# Mutating a nanobody against an Impact N-terminal domain-containing protein

The target is an Impact N-terminal domain-containing protein from Mesangiospermae.

Target sequence: MVTASSSTNNAGAFTTIKERVTFEREIKKSRFIAIAGPISDERSAHSFLSEFRDPRATHNCWAYKVGDQYRSNDDGEPSSTAGKPIHSAIVSSGIDRVMVVVIRYFGGIKLGSGGLVRAYGGVAAECLKNAPTCLVKSKVRDYLLGIFVAYSTNFICILRKMFCMLWRIFYFFAFYCAIH

Starting nanobody, numbered sequentially like the target: EVQLVESGGGVVQPGRSLRLSCAASGFRLKIFNSHWVRQAPGKGLEWIGNIRGDGTTNYNPSLKSLVTISRDDSTNTLYLQMNSLRAEDTAIYYCARSLIYSTSYEDYLSYIDSWGKGTLVTVSS

Predicted structure:
């Protein structure tokens, strides 16, 4: 019997999308276009949505993930039938710092709530499946190295001050000995 | 429905310039990658170049100095400008849409999901 211990991994590392990808699927005469791309924060997610939403589309649904932060939107689809499935697809993909927008052009046939969940989730998942990705390693090591360099510089300054103080003590002692 | 319709082909004299158009409908060009591909008589497909949704262009290195790809998002129209045309530029010119970015000849065929019908350019004196 072997007890597994927790392993220390590269903390803060994440897999992200290298470039924008698109995927289109027709389901019951509706066209679903998924667009996935890199983002860094809420502001860039907003810019991504603004760039790719289509006012002529029936719905512009979306979700994004930046570490533990996420948001989603159904854009007029029934509650939790679009944004949440898109977000679930992002989580299942293991991709981070990513936004997915799914644009729907209604084709005249209603899908129902279950159909919508499968459509939005499926199209997002397929889009992300084809995405080229890369591993982003933790920046903590580089940040700590930067702090170490700064401290080393200050440490040299502190040593110089301490040396000057010790030299003053020596000089005082030598002077005292000379007079007596 | 997705459609790509090329126009602007015809007979042109060597040394002249020609601008081809590709009208896209059923999708926005800025969302996908778009390509120009040509096929000379008796030859295989030759990738000319592409324009990505963000406007970045890439060209076949052998044609880079002779062609320019551009796009007008307001009319959803793709363009191919060709300069200093030669007899060897005689071909059927196609526009095409792909789902992912490609910078190489071998990669683009796998990812093209829509083709235009082509427009014939004949370079002849």
């Amino acid at each position: 019997m072997v007890t597994a211990s927790s392993s220390t991994n590269n903390a803060g590392a994440f897999t992200t999308i290298k470039e924008r990808v698109t995927f289109e699927r027709e389901i019951k005469k509706s066209r679903f276009i998924a667009i996935a791309g890199p983002i860094s924060d809420e502001r860039s997610a907003h810019s991504f949505l603004s760039e790719f939403r289509d006012p002529r589309a029936t719905h512009n649904c979306w979700a994004y993930k930046v570490g533990d932060q996420y948001r989603s939107n159904d854009d007029g689809e029934p509650s939790s039938t679009a944004g949440k499935p898109i977000h679930s697809a992002i989580v299942s993909s293991g991709i981070d710092r990513v936004m997915v927008v799914v644009i729907r052009y209604f084709g005249g046939i209603k899908l129902g709530s279950g159909g919508l969940v499968r459509a939005y989730g499926g199209v997002a998942a397929e889009c992300l499946k084809n995405a080229p990705t890369c591993l982003v390693k933790s920046k903590v090591r580089d940040y700590l190295l930067g702090i170490f360099v700064a401290y080393s510089t200050n440490f040299i300054c502190i040593l110089r001050k301490m040396f000057c103080m010790l030299w003053r003590i020596f000089y005082f002692f030598a002077f005292y000995c000379a007079i007596h | 429905e997705v459609q790509l319709v090329e126009s602007g082909g015809g007979v042109v004299q060597p040394g002249r310039s020609l601008r081809l158009s590709c009208a896209a409908s059923g999708f926005r060009l800025k969302i996908f990658n778009s390509h120009w591909v040509r096929q000379a008589p008796g030859k295989g497909l030759e990738w000319i170049g592409n324009i990505r949704g963000d406007g970045t262009t890439n060209y076949n290195p052998s044609l880079k100095s002779l062609v320019t790809i551009s796009r007008d998002d307001s009319t959803n129209t793709l363009y191919l400008q060709m300069n200093s045309l030669r007899a060897e530029d005689t071909a059927i010119y196609y526009c095409a849409r792909s789902l992912i970015y490609s910078t190489s000849y071998e990669d683009y065929l796998s990812y093209i999901d829509s083709w235009g019908k082509g427009t014939l350019v004949t370079v002849s004196s």

Every structure and outcome here is computed, and none comes from a binding measurement.

1. What happens when the binder takes G53T in CDR2 and Y101N in CDR3? Predicted affinity is lower, so the starting design remains the incumbent. There, Tyr101 rests against the target's loop residue Glu19, and Gly53 grazes target Arg20. The mutant cannot be placed reliably, so losing the aromatic ring and crowding position 53 are both only possible causes.

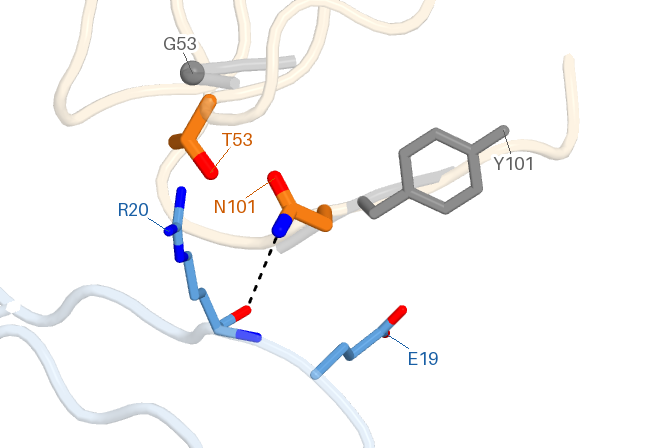
G53T and Y101N near target Glu19 and Arg20, with old side chains gray, new ones orange and target residues blue. Throughout, dashed lines are the polar contacts of just the one model drawn; the text counts only contacts that most of the models share.

2. How about R28T in CDR1 with S98I in CDR3? This is a far poorer predicted binder, with no dependable pose. In the incumbent, Arg28 hydrogen-bonds to the backbone of target Phe52 and lies against target Asp54, while Ser98 has no lasting contact. Threonine probably lacks arginine's reach, though Ile98 may also do harm.

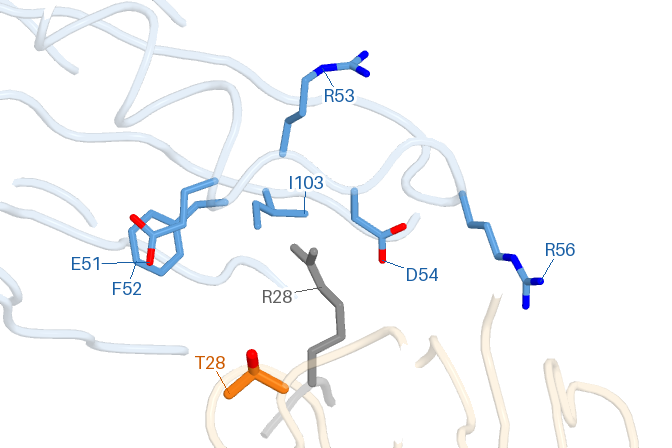
R28T beside target Phe52, Arg53 and Asp54.

3. What does removing a CDR3 side chain with L99G do? It is predicted to be beneficial, and the mutant becomes the incumbent. Gly99 keeps the backbone-to-backbone hydrogen bond with the target's strand residue Thr22, while giving up leucine's second bond to that residue and its packing against target Phe23. Lost contacts do not explain a gain; perhaps glycine lets the loop meet the strand with less strain.

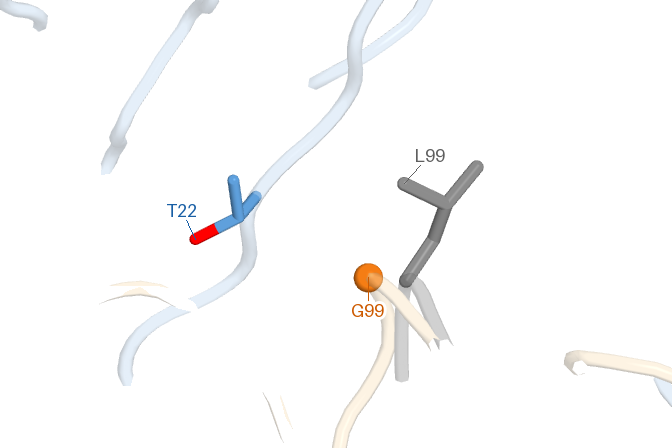
L99G at target Thr22, with the two designs overlaid.

4. How do two tyrosines in CDR1, I31Y and F32Y, fare? The mutant is far inferior by the score. The incumbent's Ile31 nestles against target Ile33, Ile35 and Phe52, and its Phe32 against target Thr22 and Ile33. Extra bulk and hydroxyl groups may suit this largely hydrophobic patch poorly, but the mutant's placement is too uncertain to show how.

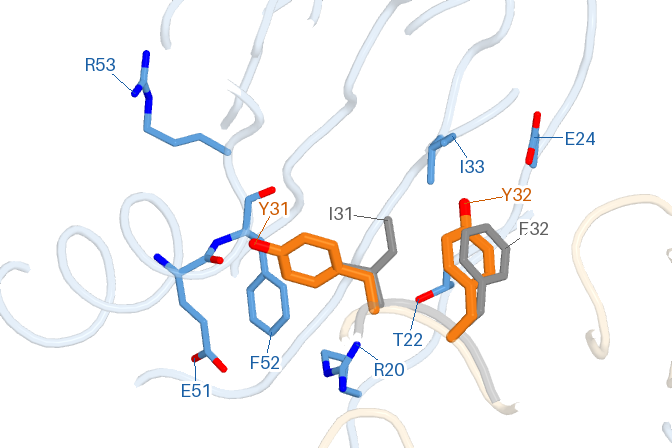
I31Y and F32Y near target Thr22, Ile33 and Phe52, with the designs overlaid.

5. What follows from N33Y in CDR1 and I100N in CDR3? Predicted affinity is higher, and both mutations are carried forward. Where Asn33 has no stable partner, the longer Tyr33 hydrogen-bonds to target Glu19 and the backbone of target Arg20. Asn100 only brushes target Asn130, where Ile100 packs, and binder Arg28 stops leaning on target Asp54. The new bonds could account for the gain, but neither mutation is tested alone.

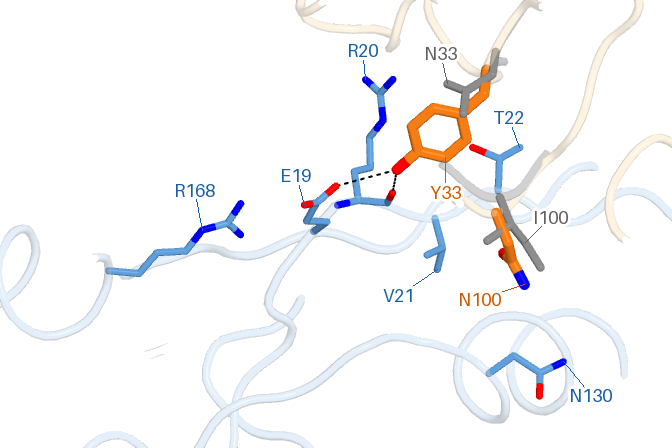
N33Y and I100N with target Glu19, Arg20 and Asn130.

6. And if G26L in CDR1 accompanies N100R? The mutant is superior by the score and takes over as incumbent. Leu26 retains glycine's backbone hydrogen bond to target Arg31, and the long Arg100 side chain settles against the target's helix residue Asn130. Binder Arg28 regains target Asp54, although binder Lys30 loses its hydrogen bonds and Tyr33 its bond to target Glu19. The added packing may outweigh these losses.

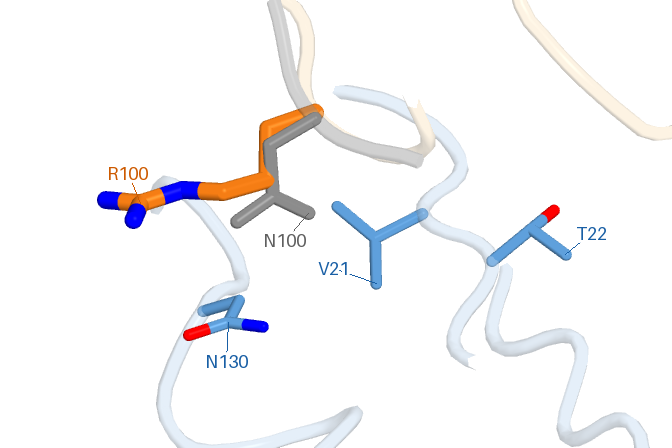
N100R near target Val21, Thr22 and Asn130.

7. What comes of removing two CDR3 charges through R100I and D113N? The pair is predicted to be strongly deleterious. Ile100 meets target Arg20 and Thr22 instead of Asn130, and Asn113 merely skims target Glu24. The binder shifts, breaking hydrogen bonds from its residues 26, 28 and 31. Earlier incumbents accommodate Ile100, so isoleucine alone may not be the cause.

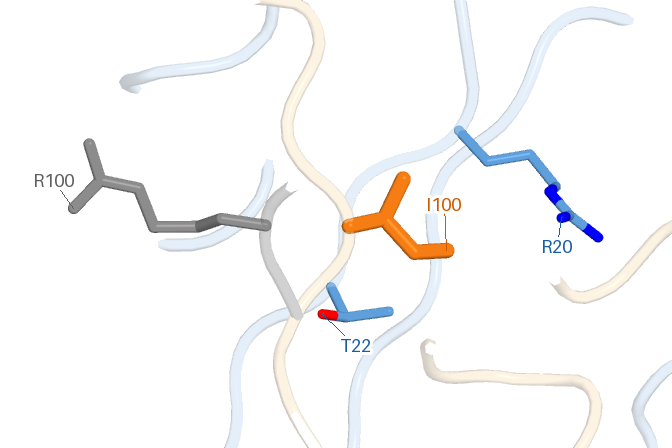
R100I near target Arg20 and Thr22, with the designs overlaid.

8. Where do L26Y and I31Y take the design? Predicted affinity is much lower. Both positions keep their backbone hydrogen bonds, but Tyr31 trades target Ile33 for Ile103 and bonds to the backbone of target Phe52. Binder Arg28 loses its hold on target Phe52, Arg53 and Asp54, which suggests that the larger ring displaces it.

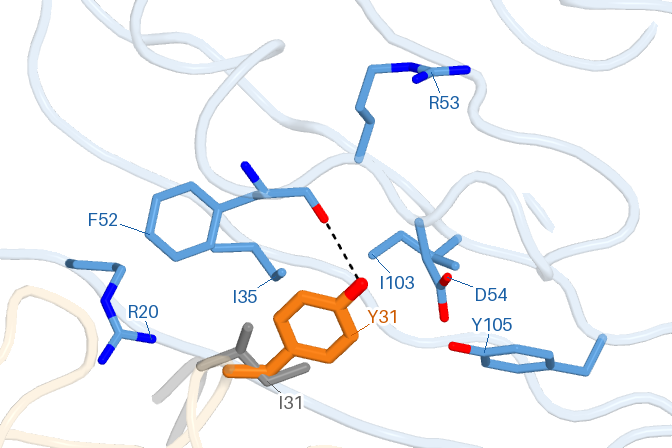
I31Y among target Ile35, Phe52 and Ile103.

9. Do K30M in CDR1 and Y101H help or hurt? They make a much poorer predicted binder. Met30 packs against target Glu51, which lysine hardly reaches, but the smaller His101 loses most of tyrosine's contact with target Glu19. Binder Arg100 leaves target Asn130, and Arg28 drops its bond to target Arg53 and nears the like-charged target Arg56. Any of these could offset the new packing.

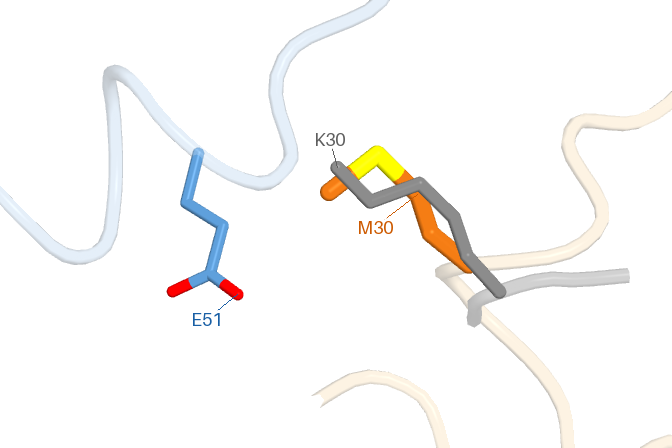
K30M beside target Glu51.

10. What is the effect of Y33D with G99T? By the score, the mutant is far inferior. Asp33 loses tyrosine's bond to the backbone of target Arg20, Thr99 loses the backbone pairing with target Thr22, and the binder moves, shedding further CDR1 bonds. A short, acidic side chain may be unwelcome near target Glu19, though the two effects cannot be separated here.

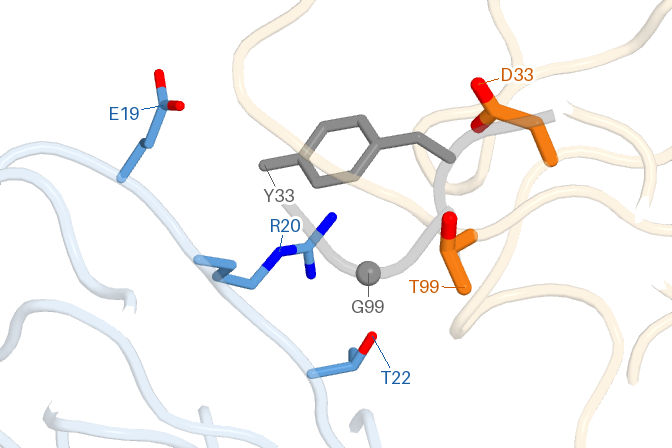
Y33D and G99T with target Glu19, Arg20 and Thr22.

11. What if R28L and I31R move an arginine along CDR1? Predicted affinity is far lower, and no trustworthy pose emerges. Leucine's side chain cannot supply the hydrogen bonds that Arg28 gives to the backbone of target Phe52 and Arg53. Binder Arg31 would presumably also bring a charge onto the hydrophobic patch that isoleucine covers.

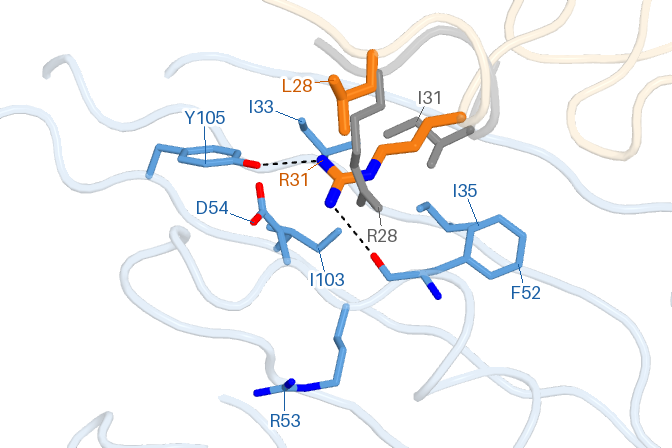
R28L and I31R near target Ile33, Ile35, Phe52 and Asp54.

12. How does the design respond to L26G and I31F? It becomes a far poorer predicted binder. Gly26 keeps the backbone bond to target Arg31, while Phe31 leaves target Ile33 and reaches Asp54 and Ile103. The pose changes, and binder Arg28 loses its bonds and packing. This echoes Tyr31 without a hydroxyl, pointing to ring size as a likely problem.

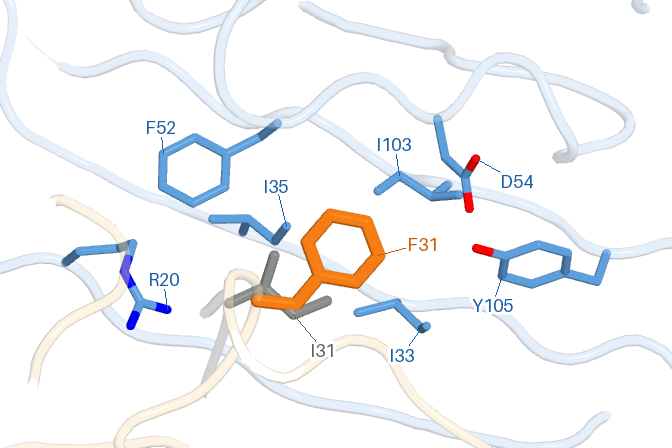
I31F among target Ile35, Phe52, Asp54 and Ile103.

13. What should we expect from I31N with Y101F? The combination is predicted to be highly deleterious, and its binding position is unresolved. Asparagine is close to isoleucine in size but polar, probably a poor match for target Ile33, Ile35 and Phe52. Phe101 preserves the ring that could meet target Glu19, though its missing hydroxyl may matter too.

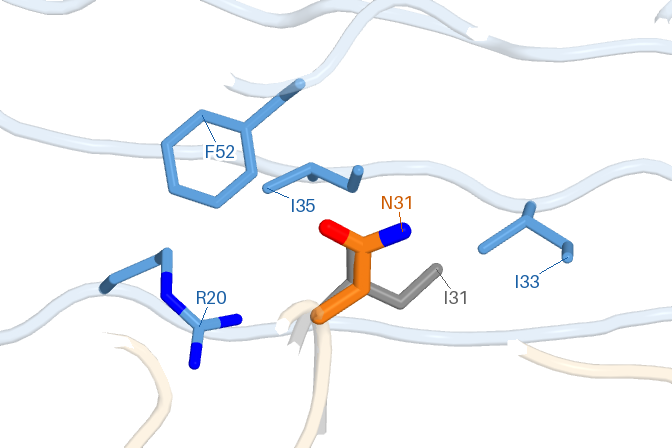
I31N near target Ile33, Ile35 and Phe52, with the designs overlaid.

14. How do the small hydroxyl side chains of R28T and Y33S perform? The mutant is greatly inferior by the score, with no convincing placement. The incumbent's Arg28 and Tyr33 both extend to target backbone, the first at Phe52 and Arg53, the second at Arg20. Threonine and serine can form hydrogen bonds, but are probably too short to make these.

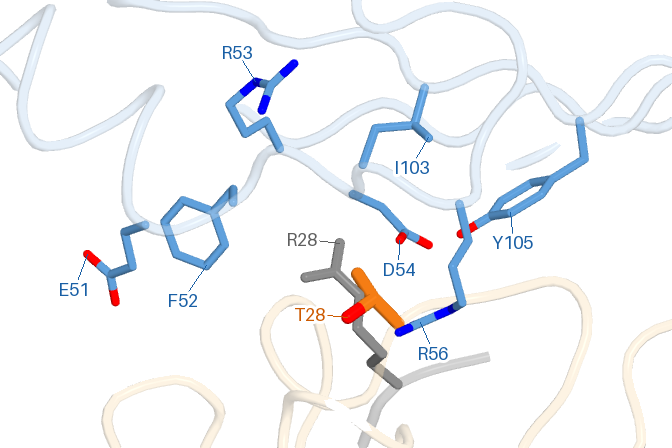
R28T with target Phe52, Arg53 and Asp54.

15. What does G99T do on its own? Predicted affinity is much lower. The backbone bond to target Thr22 survives, while neighbouring binder Arg100 moves from target Asn130 to Pro132. These modest changes do not fully explain so large a loss. Since leucine also trails glycine, position 99 may need glycine's small size or backbone freedom.

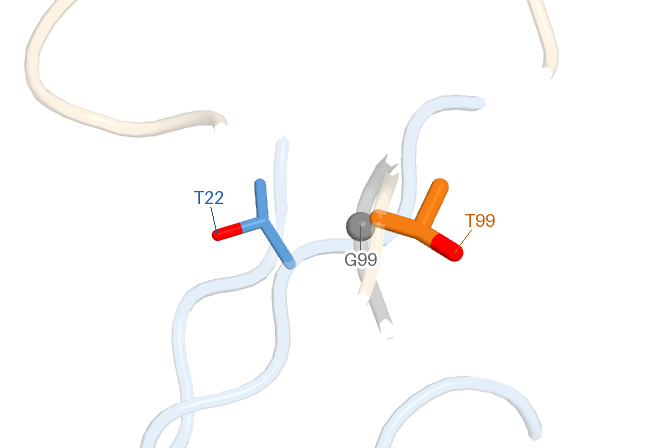
G99T beside target Thr22.

16. What results when R28G joins F32Y? The pair is predicted to be severely deleterious. Gly28 keeps none of arginine's contacts, and Tyr32 gains a hydrogen bond to target Glu24 but comes off target Ile33. The salt bridge from binder Arg52 to target Glu19 also disappears. New contacts between binder Lys30 and target Glu51 apparently cannot compensate.

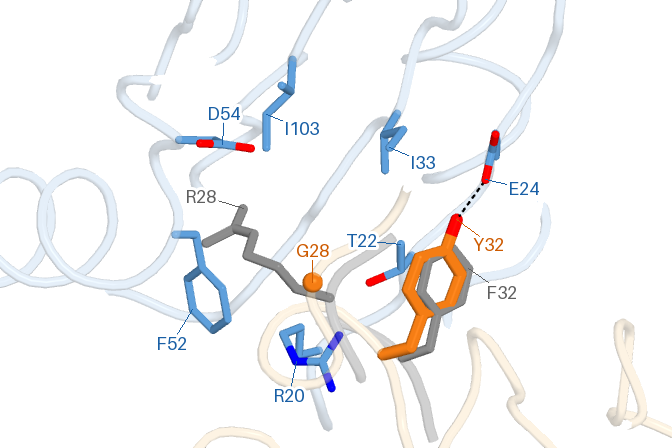
R28G and F32Y near target Thr22, Glu24, Ile33 and Asp54.

17. And the adjacent CDR1 mutations F27W and R28Y? The mutant is a poorer predicted binder, so the incumbent stays. Trp27, like phenylalanine, scarcely meets target Arg31. Tyr28 lies against target Asp54 and Arg56 and hydrogen-bonds to the latter, but lacks arginine's bonds to the target backbone. It may be only a partial substitute.

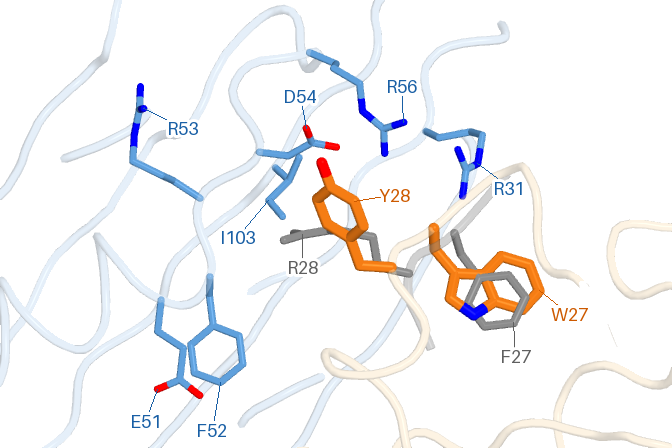
F27W and R28Y with target Arg31, Asp54 and Arg56.

The best design is mutant 6, carrying G26L, N33Y, L99G and I100R relative to the start. It is a far better predicted binder than the starting nanobody, and its interface is modelled with moderate confidence.

Final sequence: EVQLVESGGGVVQPGRSLRLSCAASLFRLKIFYSHWVRQAPGKGLEWIGNIRGDGTTNYNPSLKSLVTISRDDSTNTLYLQMNSLRAEDTAIYYCARSGRYSTSYEDYLSYIDSWGKGTLVTVSS

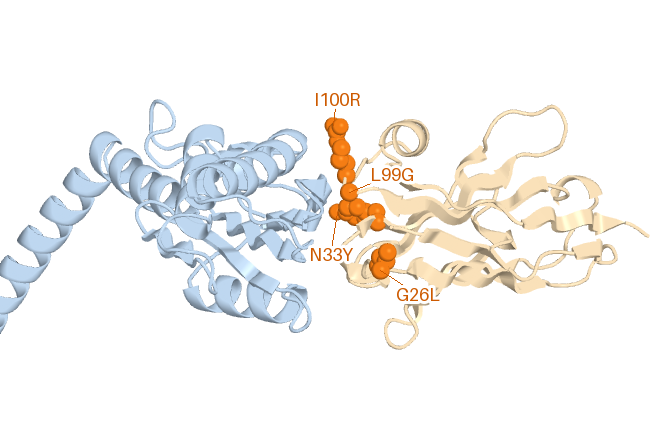
The final complex, with the target pale blue, the binder pale orange and side chains that differ from the start as orange spheres.

What, then, does this target want? The predictions favor a binder whose backbone hydrogen-bonds to target Arg20, Thr22 and Arg31, and whose Ile31 and Phe32 cover the hydrophobic patch around target Ile33. They favor long hydrogen-bond donors on either side: binder Arg28 for the backbone of target Phe52 and Arg53, and binder Tyr33 for that of target Arg20. In CDR3 they favor Gly99, with Arg100 against target Asn130 and Tyr101 against target Glu19. Binder Arg52 and Arg97, never mutated, form salt bridges with target Glu19 and Glu24, respectively.

The predictions disfavor replacing binder Arg28, placing aromatic or polar residues at 31, using tyrosine at 32, shortening 33, or putting leucine or threonine at 99. Only the preference at 99 rests on single mutations; the others are inferred from pairs.